The target is a SLAP domain-containing protein from Bacilli.

Target sequence: MTQTLQFEAAWDKTIANKDREKIKQEFIRVKENLSKEEKIQFTTLGHAINHKGELLVTVLVHNTSNSDFTFHHDTIQYHANGELIAGHIFTIPRLVIEKETSIPWTFIFPKQQILKKEIPSNGVILINKTSISGGFPSSTTDR

Starting nanobody, numbered sequentially along the chain: EVQLVESGGGLVQAGGSLRLSCVASGIRVRHKALAWYRQPPGNERDWVATISNVNTNYADSVKGRFTVSRDNAKNTLYLQMNSLEPEDTATYYCWDLQRDIWGQGTLVTVSS

The predicted pose of the binder on its target:
């Protein structure tokens, strides 16, 4: 696999060296286990709650396909301990993930989309899961 | 077409062990987020464990007794259950988190 790691321009300018090295090591650890059948895959790096009560989930986004990817009306869900923790629809036109490229990103889930009080750190991100429960509100900017 | 088929259930005495299998078709178990759930008689399904490409997580009630693993060559997910207790009596299901696909289940009965 010829997967490479890149940083979005704003991330690249602001990330501390120690955080960059941690992300690089995590990419090296997982890249040989990425699937070619799943075009977009995620590795959870961590989560936080900001001062607005929003859930920030930081991931490596892996585009293992042969074409560029951009989030457009994609449902993103954070699941942990057998439960749906948060879900939201994302459109992020400024983030273009090139073919065979992994990139760190932080999804920001609005407070009202957080379904659980406790938020486990070792959850998984799913994209466009076919679960029934009805739609989620969408975001057309940022994150 | 994606299908998951559980097997290996049966009757076992408390303190015993069983290994459940979940054979997949239509997907490769490698890299997938897959889970084990159980449904005790007359109760709702309870989460048991999840395996992903990053880690494996367990419900508190089974930590240290149950282990999830996968055999990519056989396209099979396993649940090794040790130190079984009567409270572990349930129908056990494997589940594909992304596709929301469940197997038909395999019954485990733990006698006291």
């Amino acid at each position: 696999m010829t997967q490479t790691l890149q940083f979005e321009a704003a991330w690249d300018k602001t990330i501390a060296n120690k955080d960059r090295e941690k992300i690089k090591q995590e990419f090296i650890r997982v890249k040989e286990n990425l699937s070619k059948e799943e075009k977009i895959q995620f590795t959870t790096l961590g989560h936080a709650i900001n001062h607005k009560g929003e859930l920030l989930v930081t991931v490596l986004v892996h585009n293992t396909s042969n074409s560029d990817f951009t989030f457009h009306h994609d449902t993103i869900q954070y699941h942990a301990n057998g439960e749906l923790i948060a879900g939201h629809i994302f459109t992020i036109p400024r983030l273009v993930i090139e073919k065979e490229t992994s990139i760190p990103w932080t999804f920001i889930f609005p407070k009202q989309q957080i379904l659980k009080k406790e938020i486990p750190s070792n959850g998984v991100i799913l994209i466009n899961k076919t679960s029934i429960s009805g739609g989620f509100p969408s975001s057309t900017t940022d994150r | 077409e994606v299908q998951l088929v559980e097997s290996g259930g049966g009757l076992v005495q408390a303190g015993g062990s069983l290994r459940l299998s979940c054979v997949a078709s239509g997907i490769r178990v490698r890299h997938k987020a897959l889970a084990w759930y159980r449904q005790p008689p007359g109760n709702e399904r309870d989460w048991v464990a999840t395996i992903s490409n990053v880690n494996t997580n367990y419900a508190d009630s089974v930590k240290g007794r149950f282990t999830v693993s996968r055999d990519n060559a056989k396209n099979t997910l396993y649940l090794q259950m040790n130190s079984l207790e009567p409270e572990d009596t349930a129908t056990y299901y494997c589940w594909d988190l992304q596709r929301d696909i469940w197997g038909q289940g395999t019954l485990v009965t733990v006698s006291s």

All structures and outcomes here are predicted rather than measured, and real binding may differ.

The first mutant carries L97M, R99P and D100N in the binder's CDR3. The backbones of Leu97 and Arg99 hydrogen-bond to target Lys129 and Thr130, respectively, and Asp100 forms a salt bridge with Lys129. The calculation disfavors the combination and gives it no reliable placement on the target. Loss of the negative charge or proline's constraint on the backbone could be responsible. The starting design remains the incumbent, the best design so far and the parent of the next mutant.

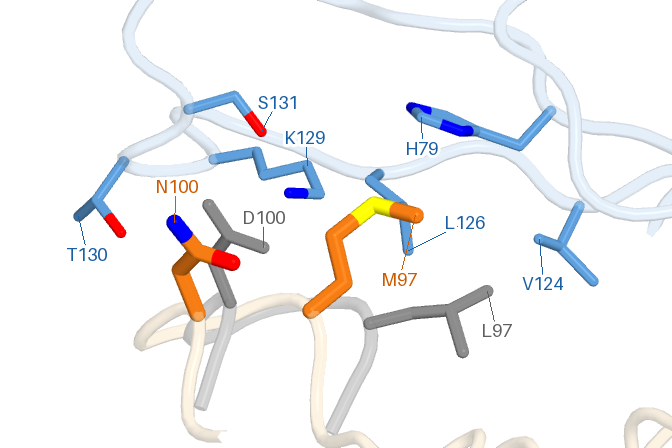
L97M and D100N overlaid on the earlier design's pose near target Leu126 and Lys129, with old side chains gray, new ones orange and target residues blue. Each close-up shows one of several predicted models, with close polar atoms joined by dashes; the description keeps to bonds found in a majority of the models.

H31S replaces a CDR1 histidine that lies against target Asn33, Leu34 and Ser35 and hydrogen-bonds to the Asn33 backbone. This substitution is predicted to be advantageous, and the mutant becomes the incumbent. Ser31 hydrogen-bonds to target Gln41, while binder Arg30 gains contact with Asn33. The smaller side chain may let the loop settle more comfortably while still supplying a polar partner.

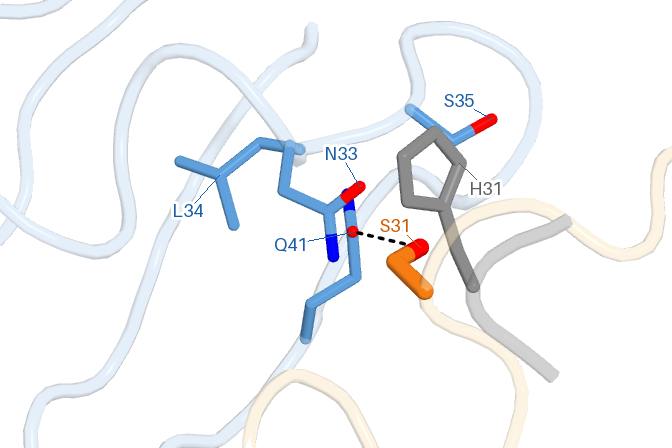
H31S beside target Asn33, Leu34, Ser35 and Gln41.

S31T and S52N alter the binder serine bonded to target Gln41 and a CDR2 serine that only grazes target Val124. The pair is strongly disfavored by the calculation, and no dependable complex emerges. Both substitutions add bulk, so crowding is plausible, although it cannot be assigned to either site.

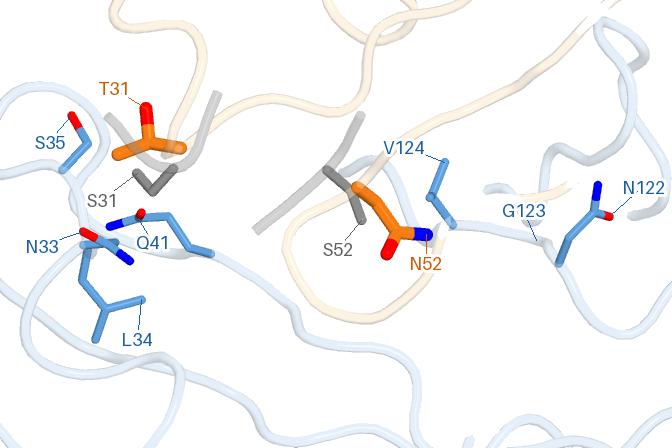
S31T and S52N with target residues including Gln41 and Val124.

The next mutant combines R28K, V54M and Q98D. Binder Arg28 hydrogen-bonds through its backbone to target Glu37, Val54 brushes target Arg29 and Val30, and Gln98 rests on target Leu126 while bonding to the Ile127 backbone. The set is predicted to be severely damaging. Its placement is too uncertain for contacts to explain why, though aspartate lacks glutamine's reach and its hydrogen-bond-donating amide.

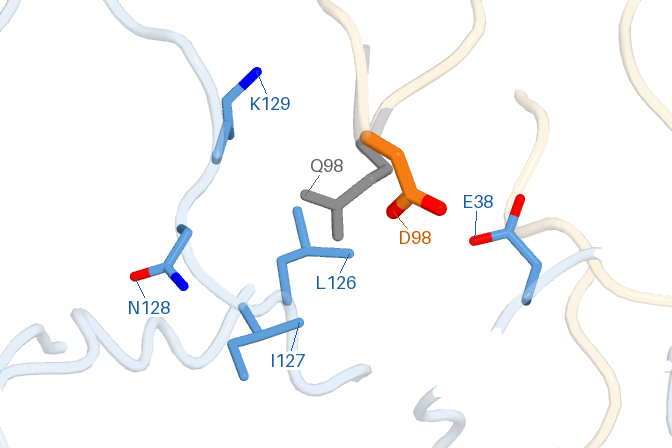
Q98D superimposed on the earlier design's pose, near target Glu38, Leu126 and Ile127.

N53Y and D100S change binder Asn53, in marginal contact with target Val30 and Thr43, and Asp100, the salt-bridge partner of target Lys129. The calculation disfavors them heavily, and the nanobody cannot be positioned with confidence. Either the large aromatic ring or the missing charge might account for this.

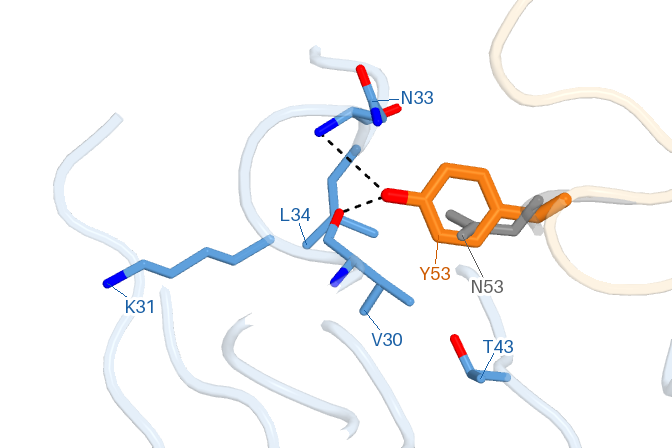
N53Y near target Val30, Asn33, Leu34 and Thr43.

D100S is then made alone, replacing only the aspartate paired with target Lys129. It is predicted to be highly damaging, again without a credible bound arrangement. Serine is short and neutral, so the likely cause is loss of the salt bridge. This substitution could suffice to explain the preceding result, which leaves the effect of N53Y unknown.

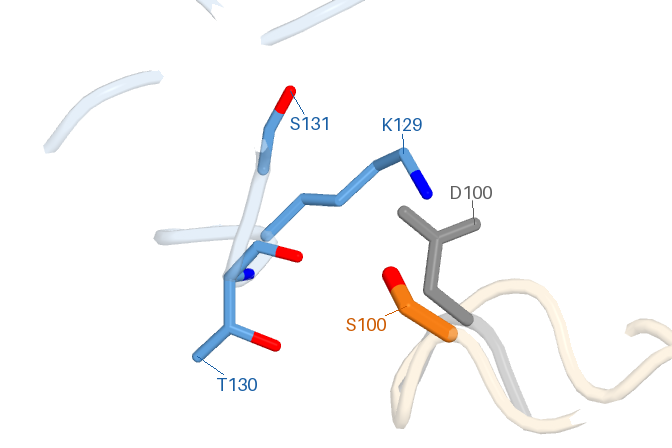
D100S overlaid on the earlier design's pose beside target Lys129, Thr130 and Ser131.

V54I and N55D affect adjacent CDR2 residues with only glancing contacts, Val54 to target Arg29 and Val30, and Asn55 to target Asn122. The mutant is strongly favored by the calculation, and both substitutions are carried forward. Ile54 sits against target Arg29 and Thr43, with a backbone hydrogen bond to Arg29, while Asp55 still only skims Asn122. Binder Ser31 gains contact with target Leu34 and binder Asn57 bonds to Asn122, although framework Tyr37 loses its bond to target Gly82. Fuller packing and a negative charge in the vicinity of Arg29 could each contribute.

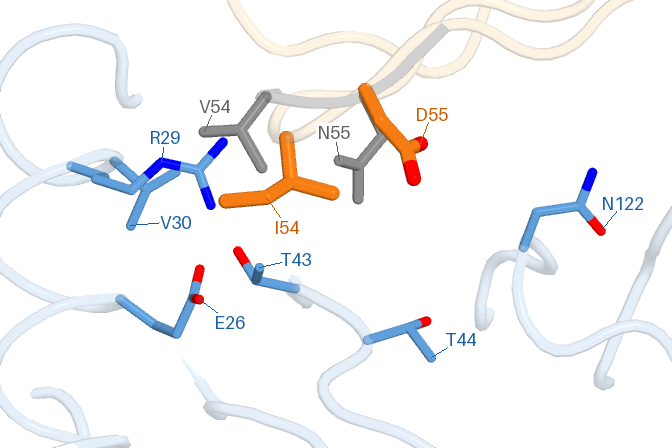
V54I and N55D among target Glu26, Arg29, Val30, Thr43 and Asn122.

S31H and D100E come next. Binder Ser31 now touches target Leu34 and Ser35 and bonds to Gln41, while Asp100 pairs with target Lys129. The predicted damage is large. His31 resumes its original contacts, Glu100 keeps the salt bridge, and binder Asp55 gains one with target Arg29. However, the Gln41 bond disappears, binder Arg28 and Lys32 lose their polar links to target Glu37, and Arg30 leaves target Asn33. Histidine may unsettle CDR1, consistent with the earlier H31S result, but a cost from the longer glutamate cannot be excluded.

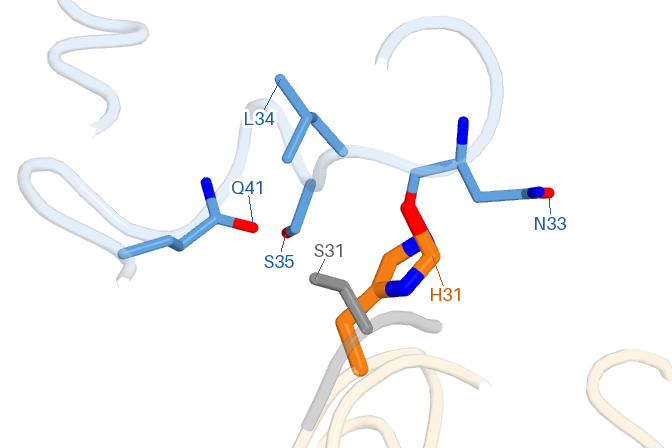
S31H with target Asn33, Leu34, Ser35 and Gln41.

L97F replaces a binder leucine that leans on target Leu126 and hydrogen-bonds through its backbone to Lys129. The calculation strongly disfavors this single substitution and yields no trustworthy complex. Since both residues are hydrophobic, shape is the probable difficulty: the rigid phenyl ring may fit poorly where leucine is accommodated.

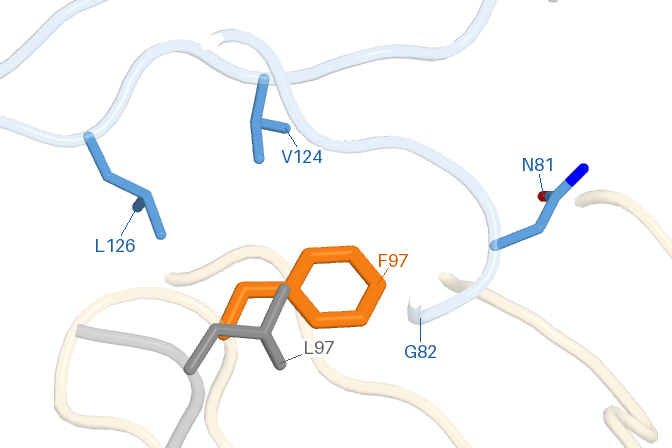
L97F near target Asn81, Gly82, Val124 and Leu126.

Another mutant joins S31V, S52R and D100L, at binder positions that respectively bond to target Gln41, lightly touch Val124 and pair with Lys129. It is predicted to be very damaging, and its orientation on the target is unresolved. Leucine cannot form a salt bridge, so the result agrees with D100S, though losing the hydroxyl at 31 or enlarging residue 52 may add to the cost.

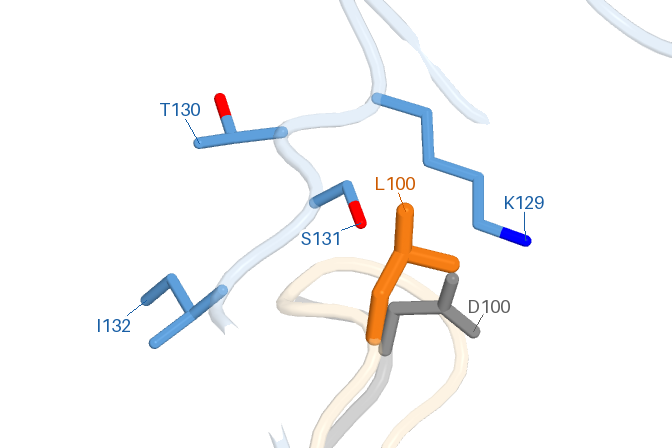
D100L superimposed on the earlier design's pose, beside target Lys129 through Ile132.

N53S, N57G and I101M are introduced together. In the incumbent, Asn53 contacts target Val30 and hydrogen-bonds to Thr43 and the Phe42 backbone, Asn57 bonds to target Asn122, and Ile101 has no persistent partner. The mutant is heavily disfavored by the calculation. Ser53 and Gly57 scarcely reach the target, Met101 remains unengaged, and binder Ser31, Lys32 and Ile54 also lose polar contacts. Shortening the CDR2 side chains probably removes support on which other parts of the interface depend.

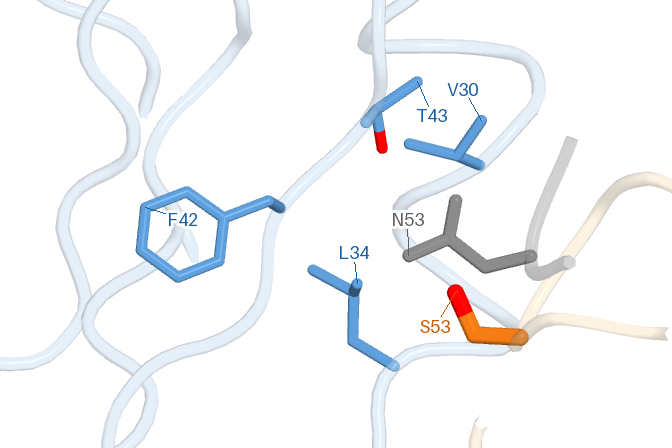
N53S with target Val30, Leu34, Phe42 and Thr43.

S31H, D55N and D100R replace the binder serine bonded to target Gln41, the aspartate at the fringe of target Asn122, and the aspartate paired with target Lys129. Severe damage is predicted, with no well-defined binding mode. Arginine at 100 would face another positive charge, making repulsion a reasonable inference, but histidine at 31 is also suspect from earlier comparisons.

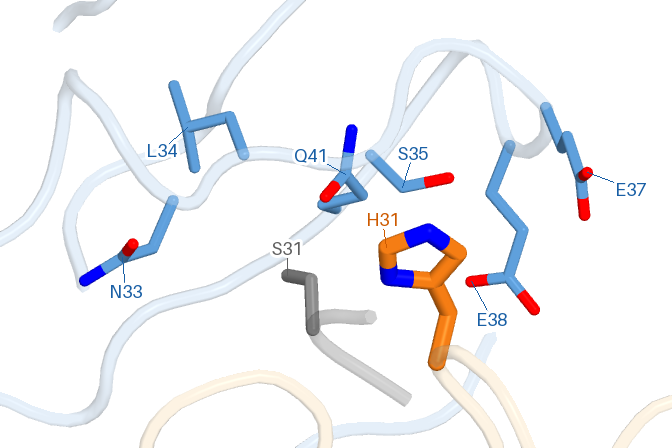
S31H amid target Asn33, Ser35, Glu37, Glu38 and Gln41.

The following mutant carries N53M, T56G and W95M. Binder Asn53 touches target Val30 and bonds to Phe42 and Thr43, whereas Thr56 and Trp95 make no consistent target contact in the incumbent. The calculation favors the mutant, which becomes the new incumbent. Met53 gives up the hydrogen bonds and nestles against target Val30, Asn33 and Leu34, while Gly56 and Met95 remain without steady partners. Binder Ile54 gains contact with Asn33 but loses Thr43 and its backbone bond to Arg29. Asp55 forms a salt bridge with target Arg29, despite approaching the like-charged Glu26. Nonpolar packing, which serine could not offer at 53, may compensate for the lost bonds, although the other two substitutions could act indirectly.

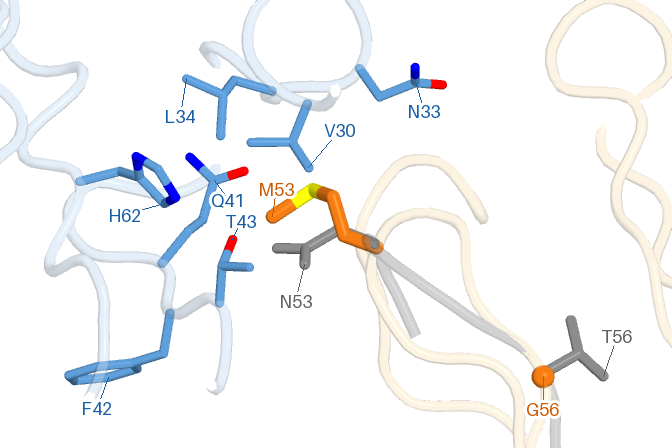
N53M and T56G with target residues including Val30, Asn33, Leu34 and Thr43.

I54V restores the original binder residue where isoleucine now meets target Arg29, Val30 and Asn33. It is predicted to be tolerated, with essentially no change, and the incumbent keeps Ile54. Valine retains only the Asn33 contact, so the extra methyl group appears dispensable here. This suggests a role for N55D in the earlier gain, although the surrounding loop has since changed.

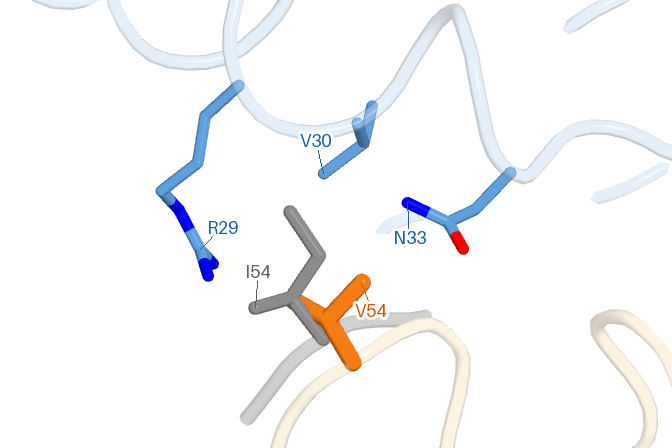
I54V beside target Arg29, Val30 and Asn33.

R28Y and S31P are next combined with I54V. Binder Arg28 lies against target Glu37, Ser31 bonds to target Gln41, and Ile54 contacts the target helix around Val30. The calculation strongly disfavors this set. Neither Tyr28 nor Pro31 holds a stable contact, and binder Arg30 loses its links to target Glu32 and Ser35. Val54 still touches Val30 and Asn33, though binder Met53 leaves Val30. Because I54V alone is tolerated, the CDR1 substitutions are the likelier cause, perhaps through lost positive charge or a constrained backbone.

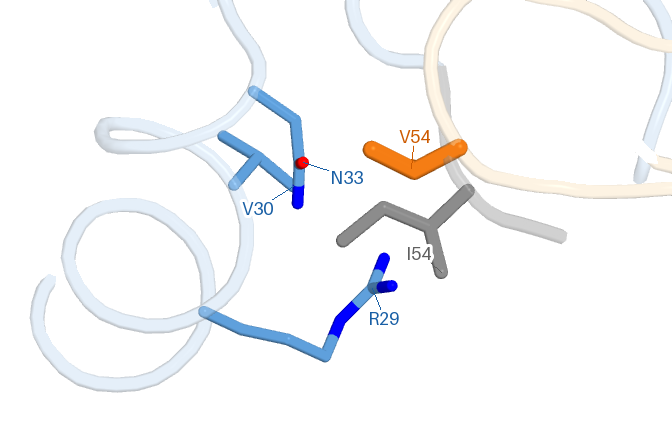
I54V in the combined mutant, with target Arg29, Val30 and Asn33.

R30K, K32Q and L97Y span CDR1 and CDR3. Binder Arg30 bonds to the target Glu32 backbone and lies along Asn33 to Ser35, Lys32 forms a salt bridge with target Glu38, and the Leu97 backbone bonds to target Lys129. The mutant is predicted to be damaging. Lys30 keeps the packing but bonds to the Leu34 backbone, and Gln32 makes a hydrogen bond to Glu38. Tyr97 retains the Lys129 bond, touches target Leu126 and bonds to the Gly82 backbone, so an aromatic ring can be accommodated in this context. Loss of the salt bridge may outweigh these gains, but no substitution is isolated.

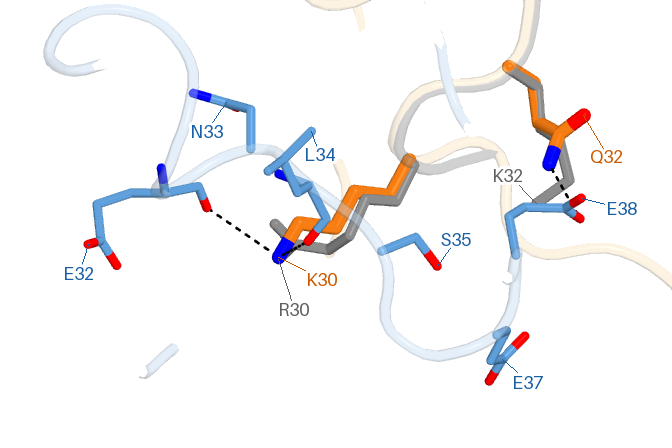
R30K and K32Q near target Glu32, Leu34, Ser35 and Glu38.

The best design overall carries H31S, N53M, V54I, N55D, T56G and W95M. The calculation strongly favors it over the starting nanobody and models its interface with confidence.

Final sequence: EVQLVESGGGLVQAGGSLRLSCVASGIRVRSKALAWYRQPPGNERDWVATISMIDGNYADSVKGRFTVSRDNAKNTLYLQMNSLEPEDTATYYCMDLQRDIWGQGTLVTVSS

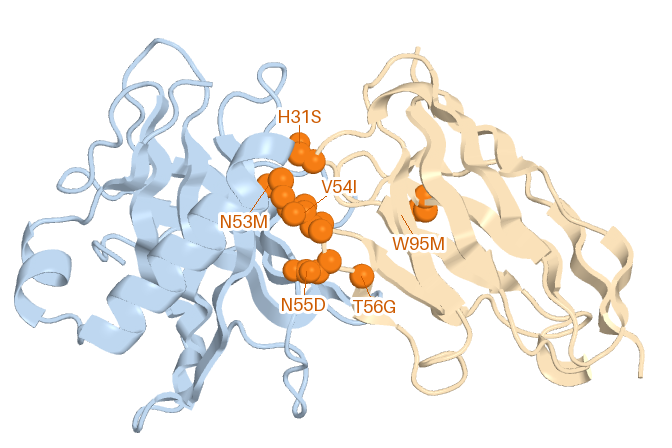
The final complex, with the target pale blue, the binder pale orange and side chains that differ from the start as orange spheres.

Against this target, the predictions favor complementary charges distributed across the binder's loops. The clearest requirement is Asp100 opposite target Lys129. Binder Lys32 and Arg99 also pair with target Glu38, and Asp55 with target Arg29. In CDR1, a small serine at 31, bonded to target Gln41, is preferred to histidine, with Arg30 lying along target residues 32 to 35. In CDR2, the favored arrangement sets Met53 and either isoleucine or valine at 54 against the target helix, with Asn57 reaching target Asn81 and Asn122. Binder Leu97 and Gln98 hydrogen-bond to target Lys129 and Ile127, while framework Tyr37 and Trp47, never varied, meet the target loop around Gly82.

The predictions argue most directly against serine at 100 and phenylalanine at 97, and every mutant lacking Asp100 is disfavored. With less certainty, because these changes occur only in combinations, they also discourage branched residues or proline at 31, added bulk at 52, shorter side chains at 53 and 57, and removal of positive charge from CDR1.